# Antibody variants against the ribonuclease VapC

The target, bacterial ribonuclease VapC: MNGHLLDTNILSELRKAARCNPGVRTWIESADPDGLFVSVLVLGEIRQGIERIKQRDARQATTLERWLQRLSTQFEDRILGVDKRVADQWGRMGLRQPVPTLNALIAATAMVHDLIVVSRDESGYRNTGARLLNPFSML

The starting antibody Fv: VH: QVQLVQSGAEVKKPGSSVKVSCKASGYSSSSVNIHWVRQAPGQGLEWIGVIFSIFDIIAYNQKFKGRATITADKSTSTAYMELSSLRSEDTAVYYCARPKSSVSGTGHGFEVWGQGTLVTVSS VL: QIQLTQSPSSLSASVGDRVTITCSASSSVSYFYWYQQKPGKAPKAWIYKASNLQSGVPSRFSGSGSGTDYTLTISSLQPEDFATYYCQQGYSSPYTFGGGTKVEIK

Here is the predicted structure of the unmutated complex.
């Protein structure tokens, strides 16, 4: 299966409407929705962000909660978990330089499912072996 | 298999509006990503705009901004393009089209096309 | 807006001829496509990412180019290849098409 695994920074950018980066917007306009995937780990990152601001900005937390619910509904069976295959792939990667564990697991998810990681964070995926597309820099 | 079926041909008077529908079937997701393209008789292809419903994206070719309105109904997997203040030069076949994820990477172009809707604007 | 200048606008050729169609972009693009259209029909996706054949496209078709200059080549023209061919950029909104090249029987 060939498609794209969207990182949190891409999903966040797409929320910016008119202020969305032109490269990200052009890229997403060319995409088939059936080829777009998200990791359970990305949903977890969004949840962490909600919990960090909940007491300081209840309105924004409510907005982000609605957004997280929308992503869960829209992606359903295209939300990919960390199962035995992904864990095994992560273990086999033998990373020679520090890579944040979360990025390594997302990369492993992409490799197991033959997906391209879509992210602004090029350095976070360097040396993982995963294929990367950075639409922020494509214009 | 994915297909796009459009509403039938229309004859309109100058100054009126037309609304063309495009019903999608065979999608595995509930999202709609539909582009609209027109072709005047004997002429080339002209992109009008796009709706990508999962991310609330609606974008227009600036040439049509203010006259074109693109919407979608996710419950029926149908997109609509309405063109107002019609003129004789708006006479064209109007197509809906979308990408398909049958091949690796983005940028596969418009792989699926509707059959086209002829809109004739005459007095 | 990126303009695509397609050349020639029409050509006459015989079965078996080698045919080359060019498309020049007013600025560099990276999402580049070719479509085939027969009269009364919707366009068909033909070549994507400048050089990749869509499923079912015969191997006598090829595409090449990068940046601003792109070509579509038919190595040995067949009767079913008589159609109009359009280039398209999907790099920068608004997405634009070339003016078309009509390939006719000589």
């Amino acid at each position: 299966m060939n498609g794209h695994l969207l990182d949190t920074n891409i999903l966040s950018e797409l929320r910016k409407a008119a202020r969305c980066n032109p490269g990200v917007r052009t890229w997403i306009e060319s995409a088939d929705p059936d080829g777009l995937f998200v990791s359970v780990l990305v949903l977890g990152e969004i949840r962490q962000g909600i919990e960090r601001i909940k007491q300081r900005d209840a309105r924004q937390a409510t907005t982000l909660e609605r957004w997280l619910q929308r992503l869960s509904t829209q992606f359903e069976d295209r939300i990919l978990g960390v199962d035995k295959r992904v864990a095994d792939q992560w273990g086999r990667m033998g990373l020679r330089q520090p890579v944040p564990t979360l990025n390594a697991l997302i990369a492993a998810t992409a490799m197991v499912h033959d997906l391209i990681v879509v992210s602004r964070d090029e350095s976070g995926y360097r040396n993982t072996g995963a294929r990367l597309l950075n639409p922020f820099s494509m214009l | 298999q994915v297909q796009l079926v459009q509403s039938g041909a229309e004859v309109k008077k100058p100054g009126s509006s037309v609304k063309v529908s495009c019903k999608a079937s065979g999608y595995s997701s509930s999202s709609v990503n539909i582009h609209w393209v027109r072709q005047a008789p004997g002429q080339g292809l002209e992109w009008i705009g796009v709706i990508f419903s999962i991310f609330d994206i609606i974008a227009y070719n600036q040439k049509f901004k203010g006259r074109a309105t693109i919407t979608a109904d996710k419950s029926t997997s149908t997109a609509y393009m309405e063109l107002s203040s019609l003129r004789s030069e708006d006479t064209a076949v109007y197509y809906c089209a979308r990408p398909k994820s049958s091949v690796s990477g983005t940028g596969h172009g418009f792989e699926v096309w509707g059959q086209g809707t002829l809109v004739t604007v005459s007095s | 807006q990126i303009q695509l200048t397609q050349s020639p606008s029409s050509l006459s050729a015989s079965v078996g001829d080698r045919v080359t169609i060019t498309c020049s972009a007013s600025s560099s693009v990276s999402y580049f496509y070719w479509y085939q259209q027969k009269p009364g029909k919707a366009p068909k996706a033909w070549i994507y990412k400048a050089s990749n054949l869509q499923s079912g496209v015969p191997s006598r078709f090829s595409g090449s180019g990068s940046g601003t200059d792109y070509t579509l080549t038919i190595s040995s023209l067949q009767p079913e290849d008589f159609a109009t061919y359009y280039c398209q950029q999907g790099y920068s909104s608004p997405y634009t098409f070339g003016g078309g090249t009509k390939v006719e029987i000589k």

The site spans target helices and loops. It includes a hydrophobic patch (L11, L14, I28 and F75) and an acidic stretch (E29, D32 and D34). Antibody residues carry the prefix VH or VL, unprefixed residues belong to the target, and numbering is sequential along each chain.

All structures and outcomes here are computed predictions, untested by experiment. Each variant is built on and compared with the template, the best design so far.

## VL Y31F

What is the expected outcome of VL Y31F? Probably diminished binding. The CDR-L1 tyrosine rests against T26 and M138. Phenylalanine lacks only its hydroxyl, but the variant cannot be placed reliably, so the cause is unclear.

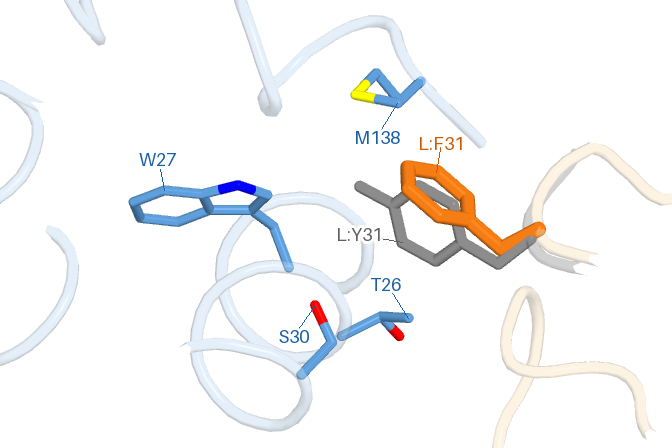
VL Y31F overlaid on the template's pose, with the old side chain gray, the new one orange, and target T26, W27, S30 and M138 blue. Throughout, dashed lines are the polar contacts of just the one model drawn; some don't hold up in repeat predictions, and the text doesn't count them.

## VH F55H

How would you characterise the outcome of VH F55H? Severely impaired binding is predicted. This CDR-H2 phenylalanine sits against L11, L14, I28 and F75. Histidine yields no dependable pose, and its smaller, polar ring probably suits that greasy patch poorly.

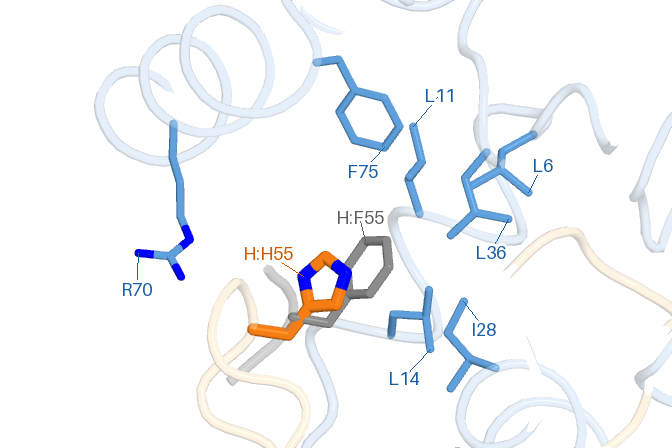
VH F55H overlaid on the template's pose, near L11, L14, I28 and F75.

## VH S30R + VH I57V + VL Y95T

Would you keep or drop VH S30R + VH I57V + VL Y95T? Drop it; predicted binding suffers badly. In the template, VH S30 grazes Q74, VH I57 contacts I28, and VL Y95 lies against T26 and hydrogen-bonds to E29. Shortening the latter two may cost packing, but the new pose is uncertain and no replacement is isolated.

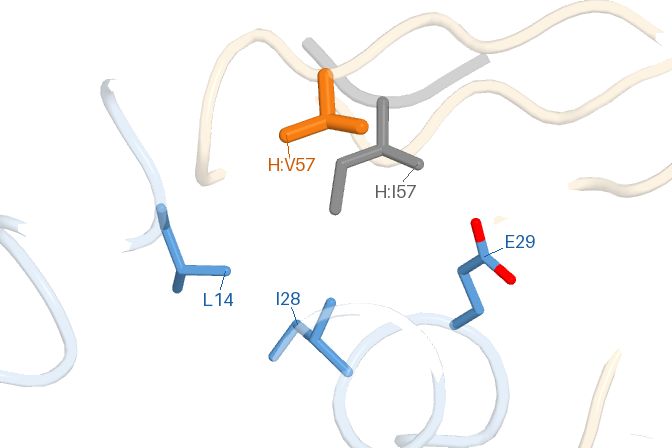
VH I57V with L14, I28 and E29.

## VH V50P + VH S101R + VL Y95F

Following VH V50P + VH S101R + VL Y95F, how does the antibody compare with the template? It is predicted to bind far worse. VH V50 and VL Y95 contact E29, while the VH S101 backbone hydrogen-bonds to D32. The new contacts are unresolved. Phenylalanine cannot keep the hydrogen bond to E29 and proline may distort CDR-H2, though any of the three could be responsible.

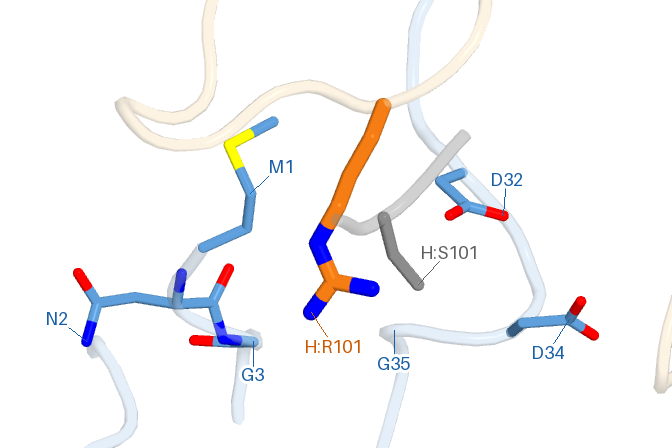
VH S101R with N2, D32 and D34.

## VH S53Y

Does VH S53Y bind more tightly or more loosely than the template? More loosely, by prediction. This CDR-H2 serine has no steady target contact and the variant has no trustworthy pose, so contacts do not explain the loss.

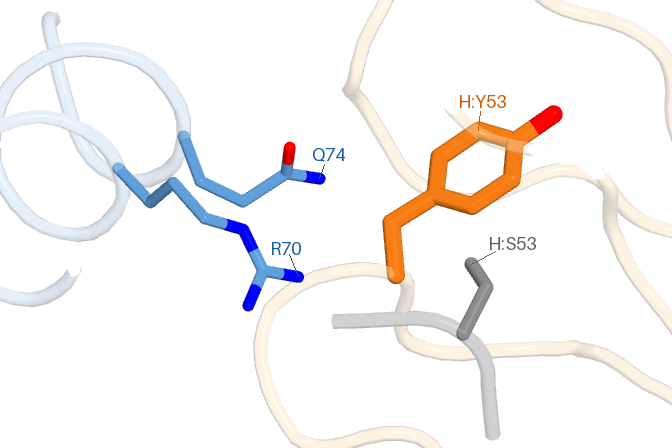
VH S53Y with R70 and Q74.

## VH S31W

What outcome is expected from VH S31W? Probably weaker binding. The CDR-H1 serine hydrogen-bonds to Q74. Tryptophan removes the hydroxyl and may crowd the site, although its placement is uncertain.

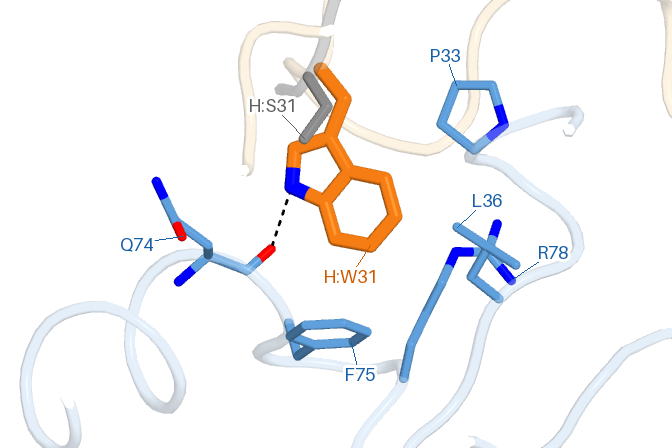
VH S31W with P33, Q74 and F75.

## VH S29K + VH N33D + VH R98P

How would you describe the effect of VH S29K + VH N33D + VH R98P? Greatly impaired binding is predicted. In the template, the VH S29 backbone hydrogen-bonds to D34, VH N33 bonds to the backbone of E29 and A31, and VH R98 forms a salt bridge with D32. No reliable pose emerges. Adding aspartate and removing arginine beside an acidic stretch plausibly hurts, but the effects cannot be separated.

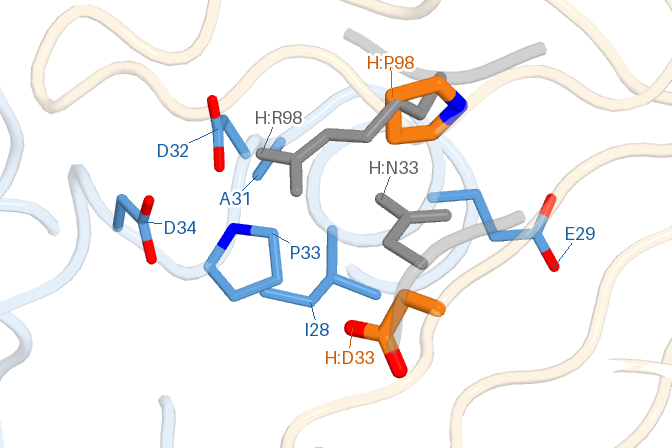
VH N33D and VH R98P overlaid on the template's pose, near E29, A31 and D32.

## VH P99K

Would you keep or drop VH P99K? Drop it; modelled binding suffers. The CDR-H3 proline nestles against S30 and A31. Flexible lysine may lose that compact fit, though its contacts are undetermined.

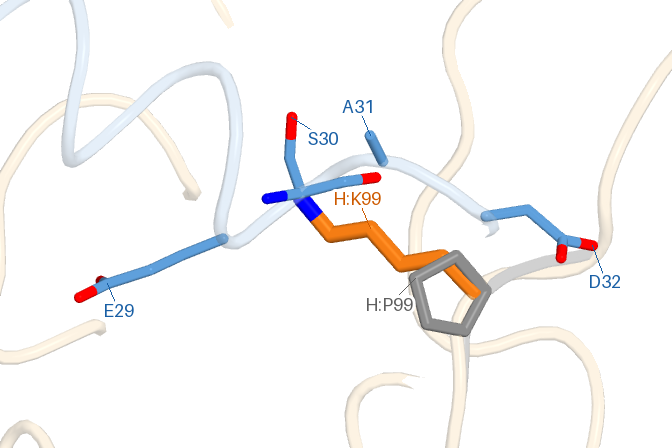
VH P99K overlaid on the template's pose, near E29, S30, A31 and D32.

## VH F52L + VH G107I + VL Y31F

Following VH F52L + VH G107I + VL Y31F, how does binding compare? It is predicted to be far better, and this variant becomes the template.

Where VH G107 only brushes S30, isoleucine reaches T26 and M138. VH L52 contacts E29 in place of the phenylalanine's I28, A31 and P33. VL F31 keeps T26 and trades M138 for P22, G23 and L139. The pose shifts, bringing VH V103 against N2 and breaking hydrogen bonds from VH S31 to Q74 and from VH N33 and VH H35 to the E29 backbone.

Added nonpolar packing may drive the gain, but no single replacement earns the credit. VL Y31F, unfavorable alone, is either outweighed here or acts differently in the shifted pose.

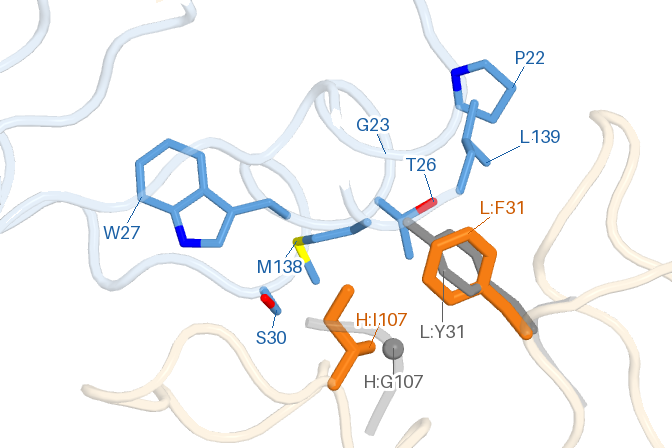
VL Y31F and VH G107I near P22, T26, M138 and L139, with the old antibody overlaid on the new pose.

## VH S104R

Is VH S104R expected to bind more tightly or more loosely? More loosely. Serine and arginine alike only skim L133 from CDR-H3, and VH P99 gains contact with E29, so the contacts leave the decline unexplained.

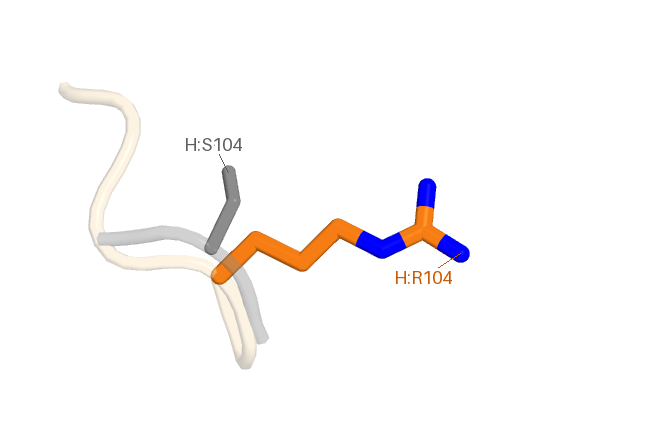
VH S104R, with no target residue close enough to draw.

## VH G105Q

What is the expected outcome of VH G105Q? Probably much diminished binding. The glycine lightly touches W27, L133 and M138, whereas glutamine presses against L133. Despite that firmer contact, CDR-H3 may need glycine's small size or backbone freedom here.

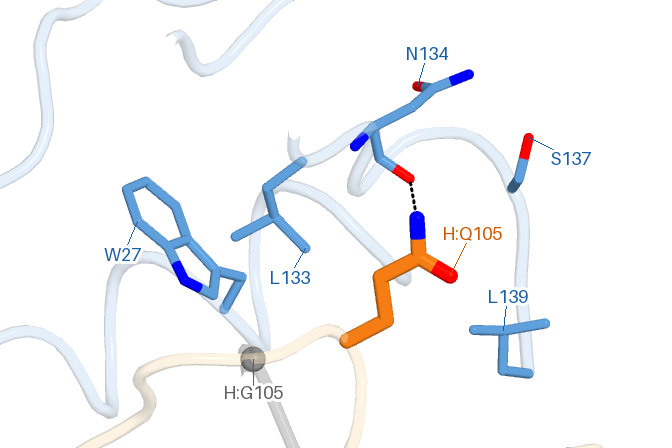
VH G105Q with W27, L133 and L139.

## VH I107Y

How would you characterise VH I107Y? Predicted binding is sharply impaired. Tyrosine keeps the isoleucine's contact with T26, gives up M138 and hydrogen-bonds to E29. Meanwhile, VH S28 and VH S29 lose hydrogen bonds to D34. The larger ring may nudge the antibody enough to loosen CDR-H1.

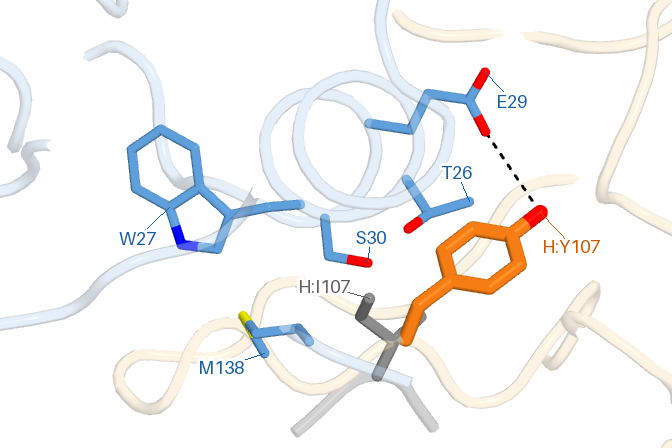
VH I107Y with T26, E29 and M138.

## VL F31M

Would you keep or drop VL F31M? Either way; predicted binding hardly shifts, and the template stays. Methionine retains L139 but not P22, G23 or T26, and VL Y91 loses contacts with P22 and R25. This part of the interface appears to tolerate some lost packing.

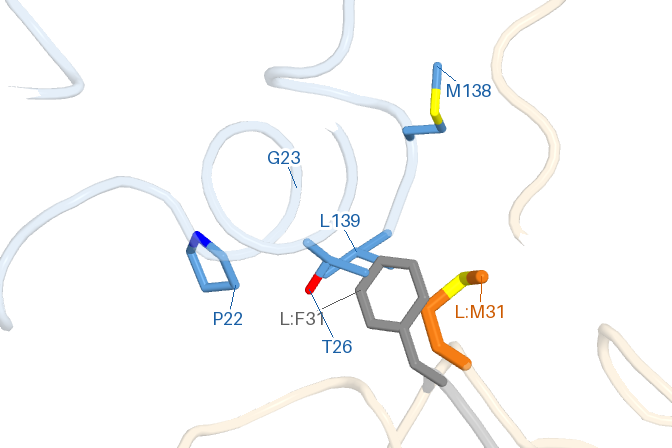
VL F31M with P22, G23, T26 and L139.

## VH H108L

Following VH H108L, how does the antibody compare? It is predicted to bind better and becomes the template. Neither side chain contacts the target steadily. Elsewhere, VH N33 regains its bond to the E29 backbone, VH R98 forms a salt bridge with D32, and the backbones of VH S101 and target S30 hydrogen-bond. Other contacts lapse, including that of VH D56 with Q74. Leucine may act indirectly by reshaping CDR-H3.

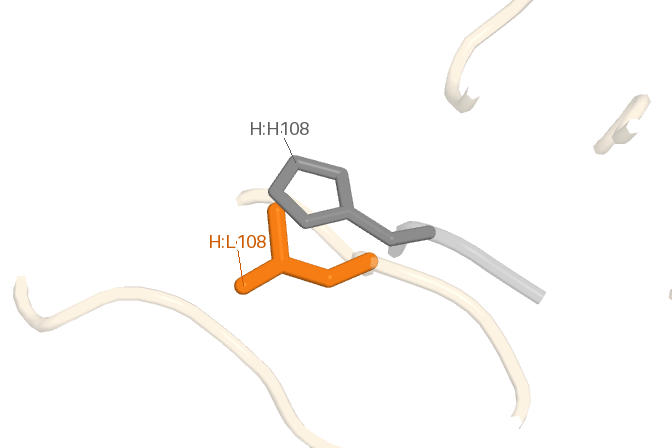
VH H108L, with no target residue near enough to show.

## VH S101Y + VL F31L + VL G90R

Does VH S101Y + VL F31L + VL G90R bind more tightly or more loosely? Far more loosely, as modelled. VH Y101 exchanges the serine's hydrogen bonds with S30 for packing against A31, D32 and P33. VL L31 keeps T26 but loses G23, and VL R90 swaps a backbone bond to T26 for a salt bridge with E29. The links from VH N33 to E29 and VH R98 to D32 also break. These losses may outweigh the gains, with no one replacement clearly to blame.

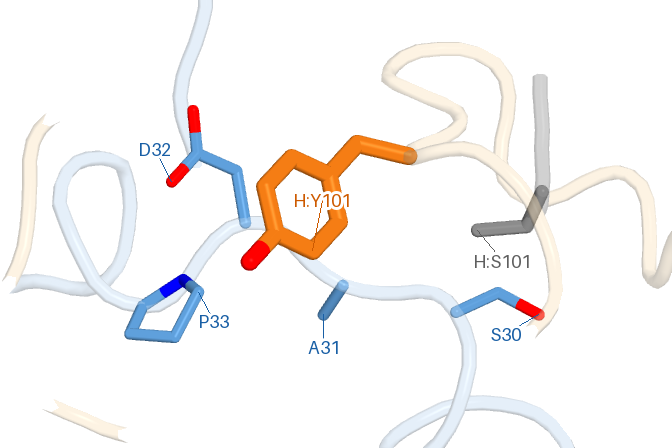
VH S101Y near S30, A31, D32 and P33, with the old antibody overlaid on the new pose.

## VH I54L

What outcome is expected from VH I54L? Probably improved binding, and the replacement joins the template. Isoleucine contacts F75, while leucine also reaches P33 and Q74 and hydrogen-bonds to Q74 through its backbone. VH N33 gains a bond to the I28 backbone, although the VH D56 salt bridge to R70 and the VH K74 bond to Q74 disappear. Branching farther from the backbone seems to fit this surface better.

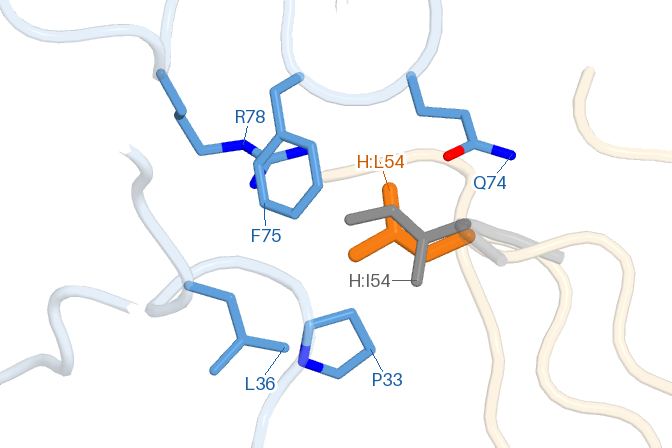
VH I54L with P33, Q74 and F75.

## VH S29R + VH I107M + VL Y33F

How would you characterise VH S29R + VH I107M + VL Y33F? Heavily impaired binding is predicted. VH R29 adds a salt bridge with D34 and bonds to the backbone of P33 and L36, but approaches the positively charged R78. VH M107 keeps T26 and loses W27, VL F33 loses the tyrosine's faint touch on T26, and VH N33 releases I28. Repulsion and poorer packing may both contribute, though their shares are unknown.

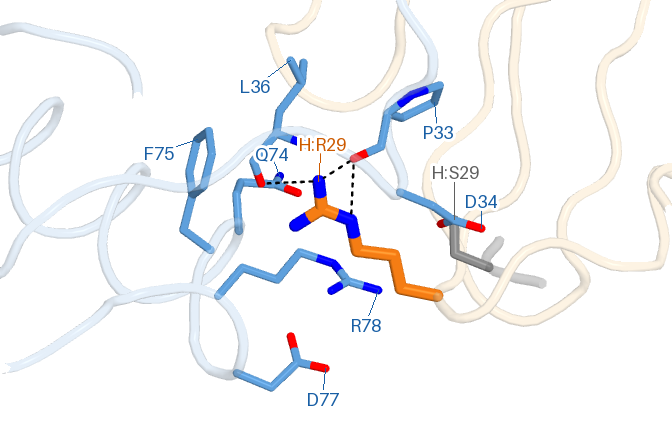
VH S29R with P33, D34, L36 and R78.

## The best design

The best design carries VH F52L + VH I54L + VH G107I + VH H108L + VL Y31F. It is predicted to bind far better than the start, with a confidently modelled interface.

Its sequence: VH: QVQLVQSGAEVKKPGSSVKVSCKASGYSSSSVNIHWVRQAPGQGLEWIGVILSLFDIIAYNQKFKGRATITADKSTSTAYMELSSLRSEDTAVYYCARPKSSVSGTILGFEVWGQGTLVTVSS VL: QIQLTQSPSSLSASVGDRVTITCSASSSVSFFYWYQQKPGKAPKAWIYKASNLQSGVPSRFSGSGSGTDYTLTISSLQPEDFATYYCQQGYSSPYTFGGGTKVEIK

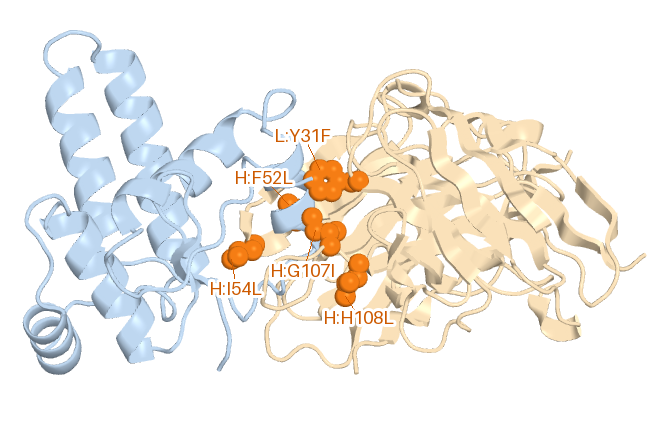
The whole complex, with the target pale blue, the antibody pale orange, and side chains that differ from the start as orange spheres.

## What VapC wants from a binder

The predictions favor hydrophobic side chains of particular shapes: phenylalanine at VH 55 against L14, I28, L36 and F75, leucine at VH 54 beside P33 and F75, and isoleucine at VH 107 on T26 and W27. Leucine at VH 108 helps without steady contact, leucine at VH 52 is supported only in combination, and VL 31 accepts phenylalanine or methionine.

Around these, the favored design holds the acidic stretch mainly through hydrogen bonds: VH S28 and VH S29 to D34, VL Y95 to E29, and VH N33, VH R98 and VH S101 to the target backbone.

The predictions argue against histidine at VH 55, tyrosine at VH 107, and larger side chains in place of VH S31, VH S53, VH P99, VH S104 or VH G105. They also disfavor the combinations that gain a salt bridge while giving up existing packing and backbone hydrogen bonds.